# Substitutions in a nanobody against ribosomal protein S30

The target was 30S ribosomal protein S30 from Cyclobacteriaceae.

Target sequence: MNYTENYKGIKIDVQAPQVDLPDGVQAQIRKAIDKLSRFTNSINAIDLYFNISGTGKTAERILGMRVGVPGPDVFSEERGKDRWNTMLRAVTDKNIRQLQKDK

Starting nanobody sequence: QLQLVESGGGLVQAGGSLRLSCTASGFASDMGWFRQGPGKEREFVASILGASGFKYYADSVKGRFTISRDNAKNTLYLQMNSLKSEDTAVYYCAARAAPASGRFRDEDYYDYWGKGTRVTVSS

Here is the predicted structure of the unmutated complex.
């Protein structure tokens, strides 16, 4: 499932072509953006990549996030077997740390 | 520790195509291409990051260049189409040792660099 949206002037691009995303994931992405916005007012884009690597019991969830800002865009990735919403919070926190490193 | 070797550079006419390759001596989840034109600073061209395979392109090459990789061969590719004289540069392959997190367009994001391959686009 793929979609794009404009939320508070921020372009959201979600790519999950082989993944069934949980109900309410859009609301969780908006919450992540609200959290990121507490640390910078310059976000113009959020790219999210939901994927599964492997098959059967070895399958892992992969969640990548790019935060587009003028200048130094940041990207972080989470991998594991947690729920998607847990991983979304974790990858958001990774990017917040990276956005704060040069402040 | 990680060695990167670029190949595929050469002389090509404007409007032509080239495919660059970069073979790594081991696995790297984050790889990218930079280039340095005559008298210019080295600049970001494209990257492919993480197990996600997130791809990002500089605006100057978006729509003309395609980054890809073959993880079984530890090889990164850059397909360059519709080449212009301003694409003339030494192209460098770069790779990161740590998990994907940070400012991936900055040179300092990458720990390992190839020696480069020269691309010359004639008008």

Every structure and binding outcome described here came from computation, not experiment.

## R to I at position 103

Introduced into the starting design, the first parent, R to I at position 103 produced a large loss in predicted binding. Binder R103 had rested against target P72 and formed a salt bridge with target D102. Isoleucine is shorter and uncharged, which may explain why the variant could not be placed reliably on the target.

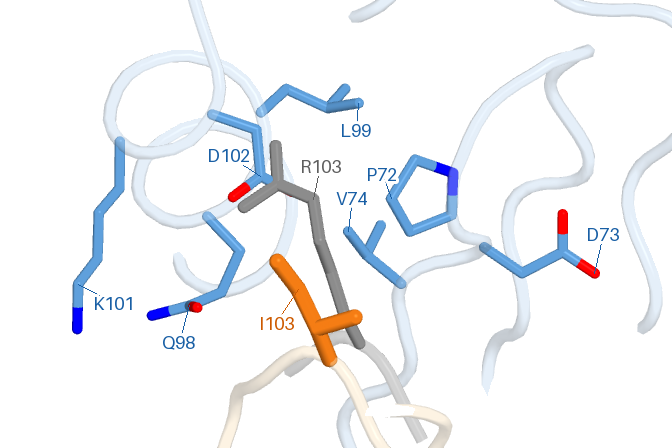
R to I at position 103 near target P72, K101 and D102, with the old side chain gray, the new one orange and target residues blue. Each close-up shows one of several predicted models, with close polar atoms joined by dashes; the text goes by what most predictions agree on, which may be fewer bonds.

## A to G at position 51

According to the model, A to G at position 51 likely diminished binding. The backbone hydrogen bond to target E77 survived, but packing against target I62 and R79 disappeared. Even a methyl group apparently filled useful space, and alanine stayed.

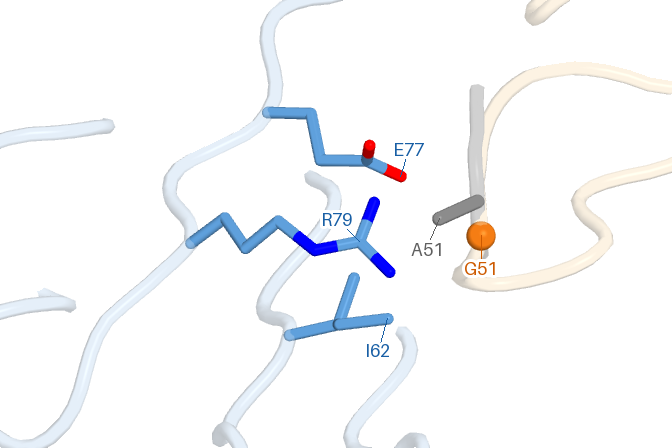
A to G at position 51, with target I62, E77 and R79.

## F to Y at position 104

With F to Y at position 104, predicted binding came out stronger than for the parent. The ring still lay against target R66, D73, V74 and F75, while the added hydroxyl hydrogen-bonded to D73. Gaining a polar contact without giving up the ring's packing probably explained the benefit, although contacts at binder F54 and R103 also shifted. This variant became the parent.

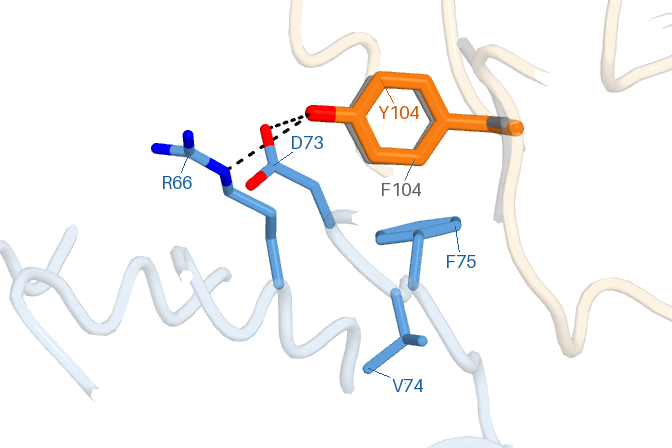
F to Y at position 104, with target R66, D73, V74 and F75.

## L to Y at position 49

For L to Y at position 49, the predicted outcome was a large loss of affinity. Binder L49 had sat against target F75, whereas the variant had no dependable binding arrangement. The larger, rigid ring may not have fitted that space, and leucine was retained.

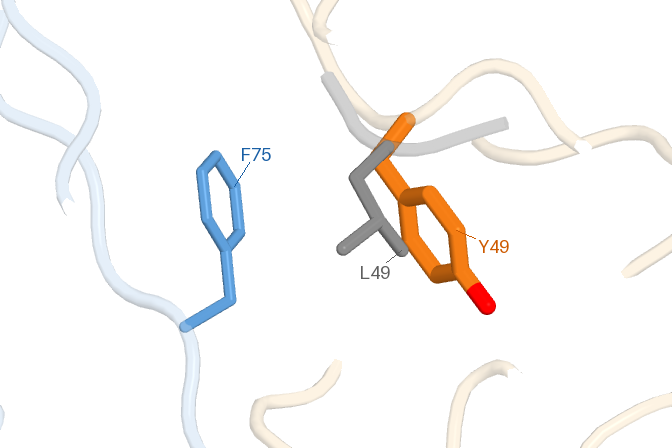
L to Y at position 49, beside target F75.

## Y to E at position 56

Placed in the parent, Y to E at position 56 produced a loss in predicted binding. Binder Y56 had hydrogen-bonded to target D47 and leaned on target R66. Glutamate did neither in this model, and its negative charge lay near target D73, a likely source of repulsion. The parent was unchanged.

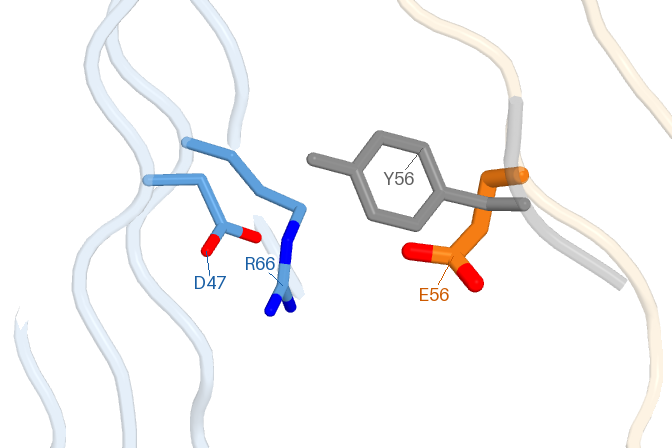
Y to E at position 56, with target D47 and R66.

## D to S at position 30

The model indicated that D to S at position 30 likely enhanced binding. Binder D30 had only grazed target F75, serine made no consistent contact, and binder S101 lost its hydrogen bond to target Q98. These contacts did not explain the gain. S30 was carried forward alongside Y104.

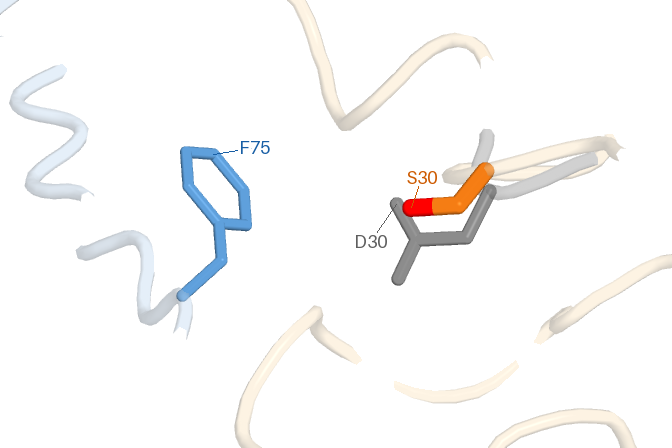
D to S at position 30, with target F75.

## S to W at position 101 and G to L at position 102

With S to W at position 101 and G to L at position 102, computed binding came out far weaker than for the parent. Binder S101 had hydrogen-bonded to target S76, and binder G102 had paired backbone to backbone with target F75. No trustworthy complex emerged for the variant. Added bulk plausibly blocked this close approach, but the substitutions' effects could not be separated, and neither was kept.

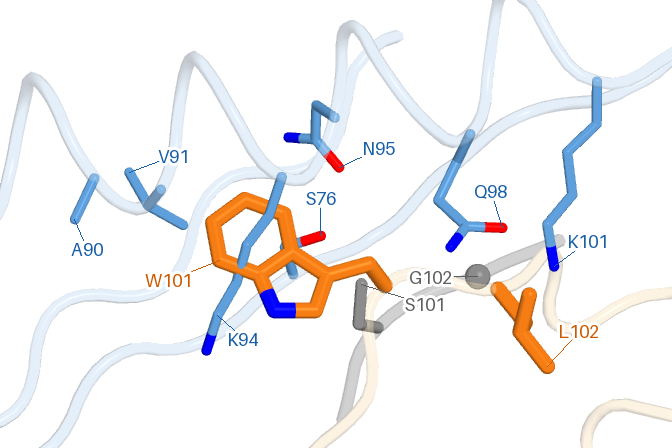
S to W at position 101 and G to L at position 102, overlaid on the parent's pose near target S76, K94 and Q98.

## Y to E at position 56 and G to K at position 102

For Y to E at position 56 with G to K at position 102, the prediction was a large loss of affinity. The parent had used binder Y56 to engage target D47 and R66, and binder G102 to bond with the backbone of target F75. The variant's placement was too uncertain to assign contacts. Lysine may have crowded the backbone pairing, though it was not tested alone. The pair was dropped.

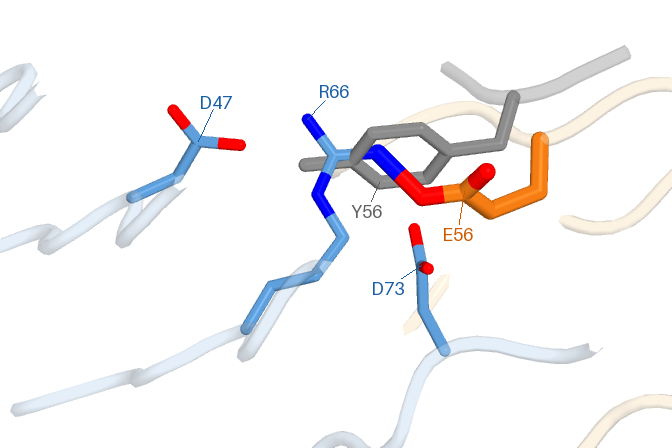
The Y to E substitution at position 56, with target D47, R66 and D73.

## Y to E at position 56 in the S30 parent

Introduced alone into the parent that now carried S30, Y to E at position 56 produced essentially no net change in predicted binding. This time glutamate formed a salt bridge with target R66, while binder S52 and F54 picked up contacts. Those gains may have balanced the lost tyrosine hydrogen bond and the nearby negative charges of target D47 and D73. The parent stayed, but the result showed that one substitution could be modelled differently in closely related backgrounds.

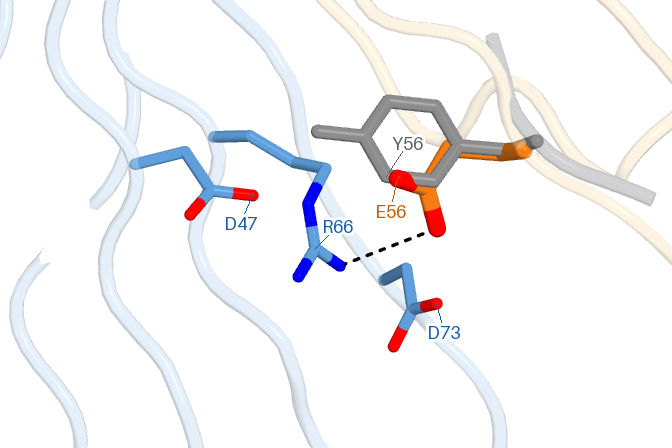
Y to E at position 56, among target D47, R66 and D73.

## S to G at position 52 and Y to E at position 56

By the model's estimate, S to G at position 52 with Y to E at position 56 likely enhanced binding. Binder S52 had pressed against target Y49, whereas glycine only brushed target Q15, Y49 and E77. Binder E56 again formed a salt bridge with target R66. Binder L49 and F54 now also met that arginine, and binder A51 reached target Y49.

Because E56 alone had been neutral in this parent, the comparison credited G52, at least in the company of E56. Removing a side chain perhaps let its neighbours settle closer. Both substitutions entered the parent.

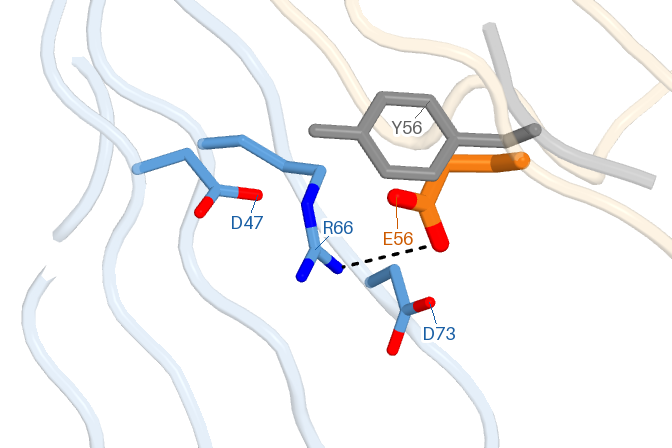
Y to E at position 56, shown with target D47, R66 and D73.

## R to H at position 103

With R to H at position 103, modelled binding came out far weaker than for the parent. Binder R103 now lay along target P72 and K101 and hydrogen-bonded to the backbones of target Q98 and K101. The variant gave no convincing bound structure. Histidine, shorter and mostly neutral, probably could not reproduce arginine's reach, and it was not adopted.

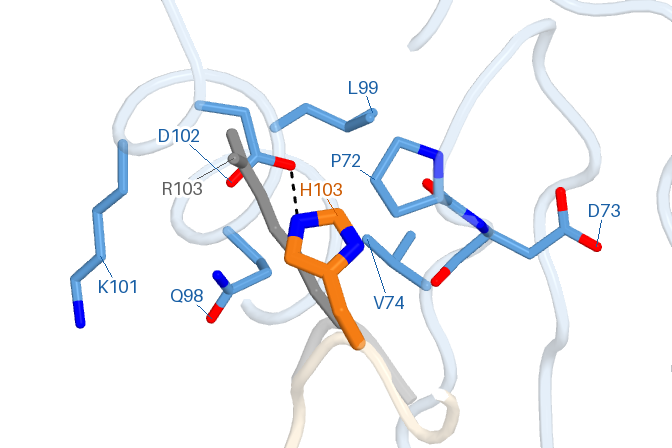
R to H at position 103, near target P72, Q98 and K101.

## S to Y at position 29 and E to Y at position 56

The predicted outcome of S to Y at position 29 with E to Y at position 56 was a large loss of affinity. Binder Y29 packed against and hydrogen-bonded to target E77, which serine had scarcely reached. Binder Y56 traded the salt bridge for hydrogen bonds to target D47 and R66, while binder L49, A51 and F54 lost their recently gained packing. The new hydrogen bonds apparently did not compensate. Neither substitution could be blamed individually, and both were discarded.

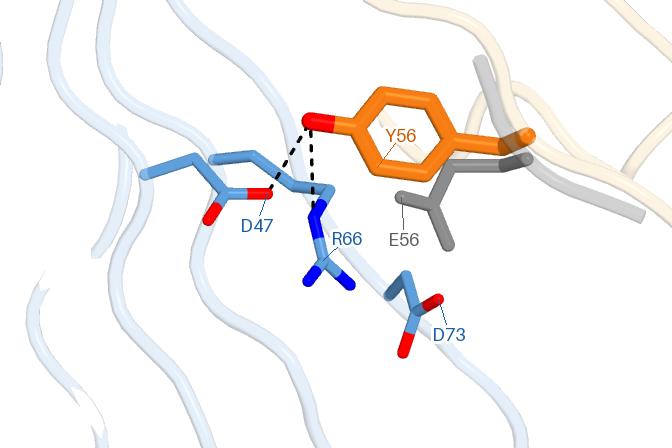
E to Y at position 56, with target D47, R66 and D73.

## R to I at position 103 in the G52, E56 parent

Introduced into this later parent, R to I at position 103 again produced a large loss in predicted binding. Isoleucine still touched target P72 but lost arginine's hydrogen bonds to the backbones of target Q98 and K101, and packing shifted elsewhere in the binder loop. Hydrophobic contact alone seemed insufficient here, and arginine remained.

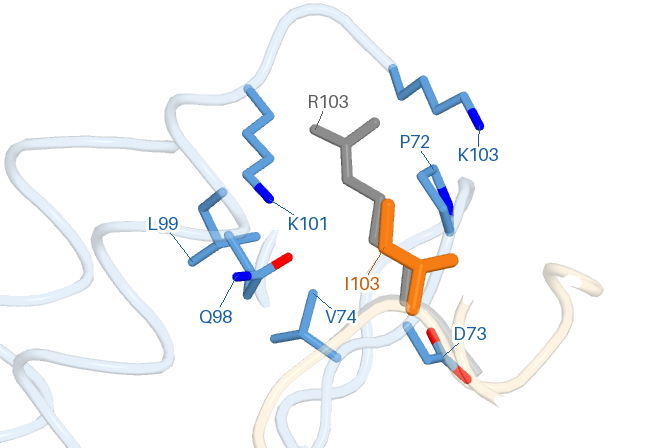
R to I at position 103, near target P72, Q98 and K101.

## L to I at position 49 and E to W at position 56

According to the model, L to I at position 49 with E to W at position 56 likely diminished binding greatly. Binder I49 kept contact with target F75 but not target R66. Binder W56 lay against target D47 and R66 but could form no salt bridge, and binder A51, F54 and A100 each lost some packing. Altered branching, added bulk or lost charge could have contributed. Neither substitution was carried forward.

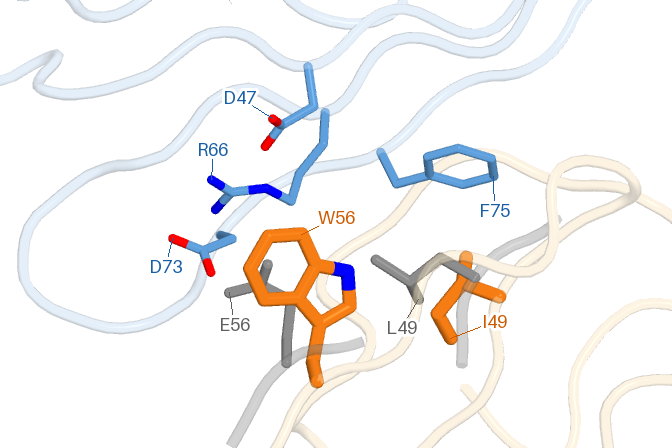
L to I at position 49 and E to W at position 56, with target D47, R66, D73 and F75.

## G to L at position 102

With G to L at position 102, predicted binding came out far weaker than for the parent. Glycine had supplied a backbone hydrogen bond to target F75, and the variant could not be positioned with confidence. Leucine alone thus reproduced the outcome of both earlier pairs that replaced this glycine, suggesting that a bulky side chain had no room here. Glycine was kept.

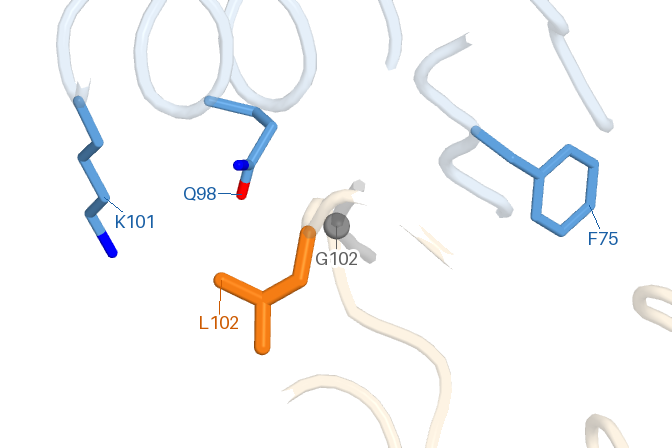
G to L at position 102, with target F75, Q98 and K101.

## A to K at position 100

For A to K at position 100, the predicted outcome was a loss of affinity. Alanine had nestled against target F75 and made a backbone-to-backbone hydrogen bond with target E77. Lysine lost that bond and only skimmed F75, perhaps because its long side chain displaced the loop. The parent stood.

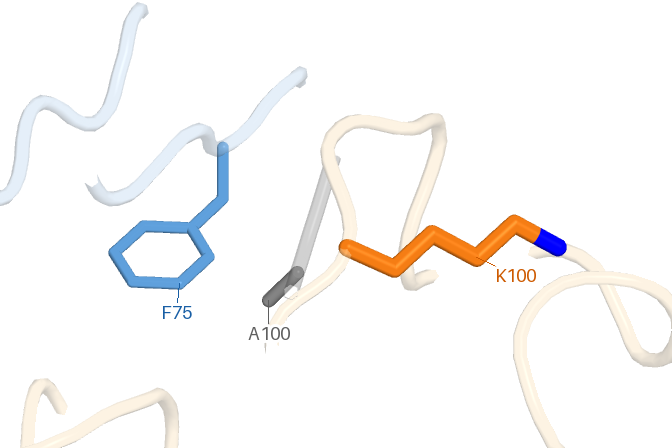
A to K at position 100, beside target F75.

## The resulting design and the target's preferences

The best design combined D to S at position 30, S to G at position 52, Y to E at position 56 and F to Y at position 104, numbered sequentially rather than by an antibody scheme. Its predicted binding was far stronger than the starting design's, and its interface was modelled confidently.

Final sequence: QLQLVESGGGLVQAGGSLRLSCTASGFASSMGWFRQGPGKEREFVASILGAGGFKEYADSVKGRFTISRDNAKNTLYLQMNSLKSEDTAVYYCAARAAPASGRYRDEDYYDYWGKGTRVTVSS

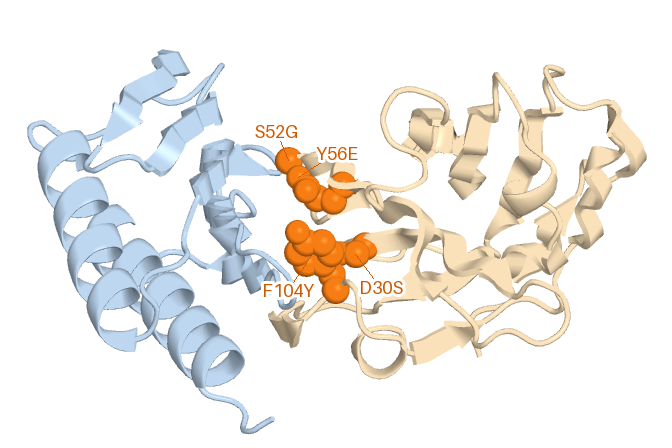
The whole final complex, with the target pale blue, the binder pale orange and side chains that differ from the start as orange spheres.

The predictions favored a close fit around target R66 and F75, built from two binder segments. In the first, they favored leucine at 49 and alanine at 51 for packing, with glycine at 52 accompanying a salt-bridging glutamate at 56. The aromatic binder F54 packed broadly but was never varied.

In the second segment, they favored small residues at 100 and 102 for backbone pairing, a long hydrogen-bond donor in arginine at 103, and tyrosine at 104 for both packing and hydrogen bonding. Binder S101 bonded to target S76 and binder R105 formed a salt bridge with target D73, though neither was tested alone. Outside these segments, serine was preferred to aspartate at 30 for no evident structural reason.

The predictions argued against tyrosine at 49, glycine at 51, lysine at 100, bulk at 102 and shorter replacements for arginine at 103.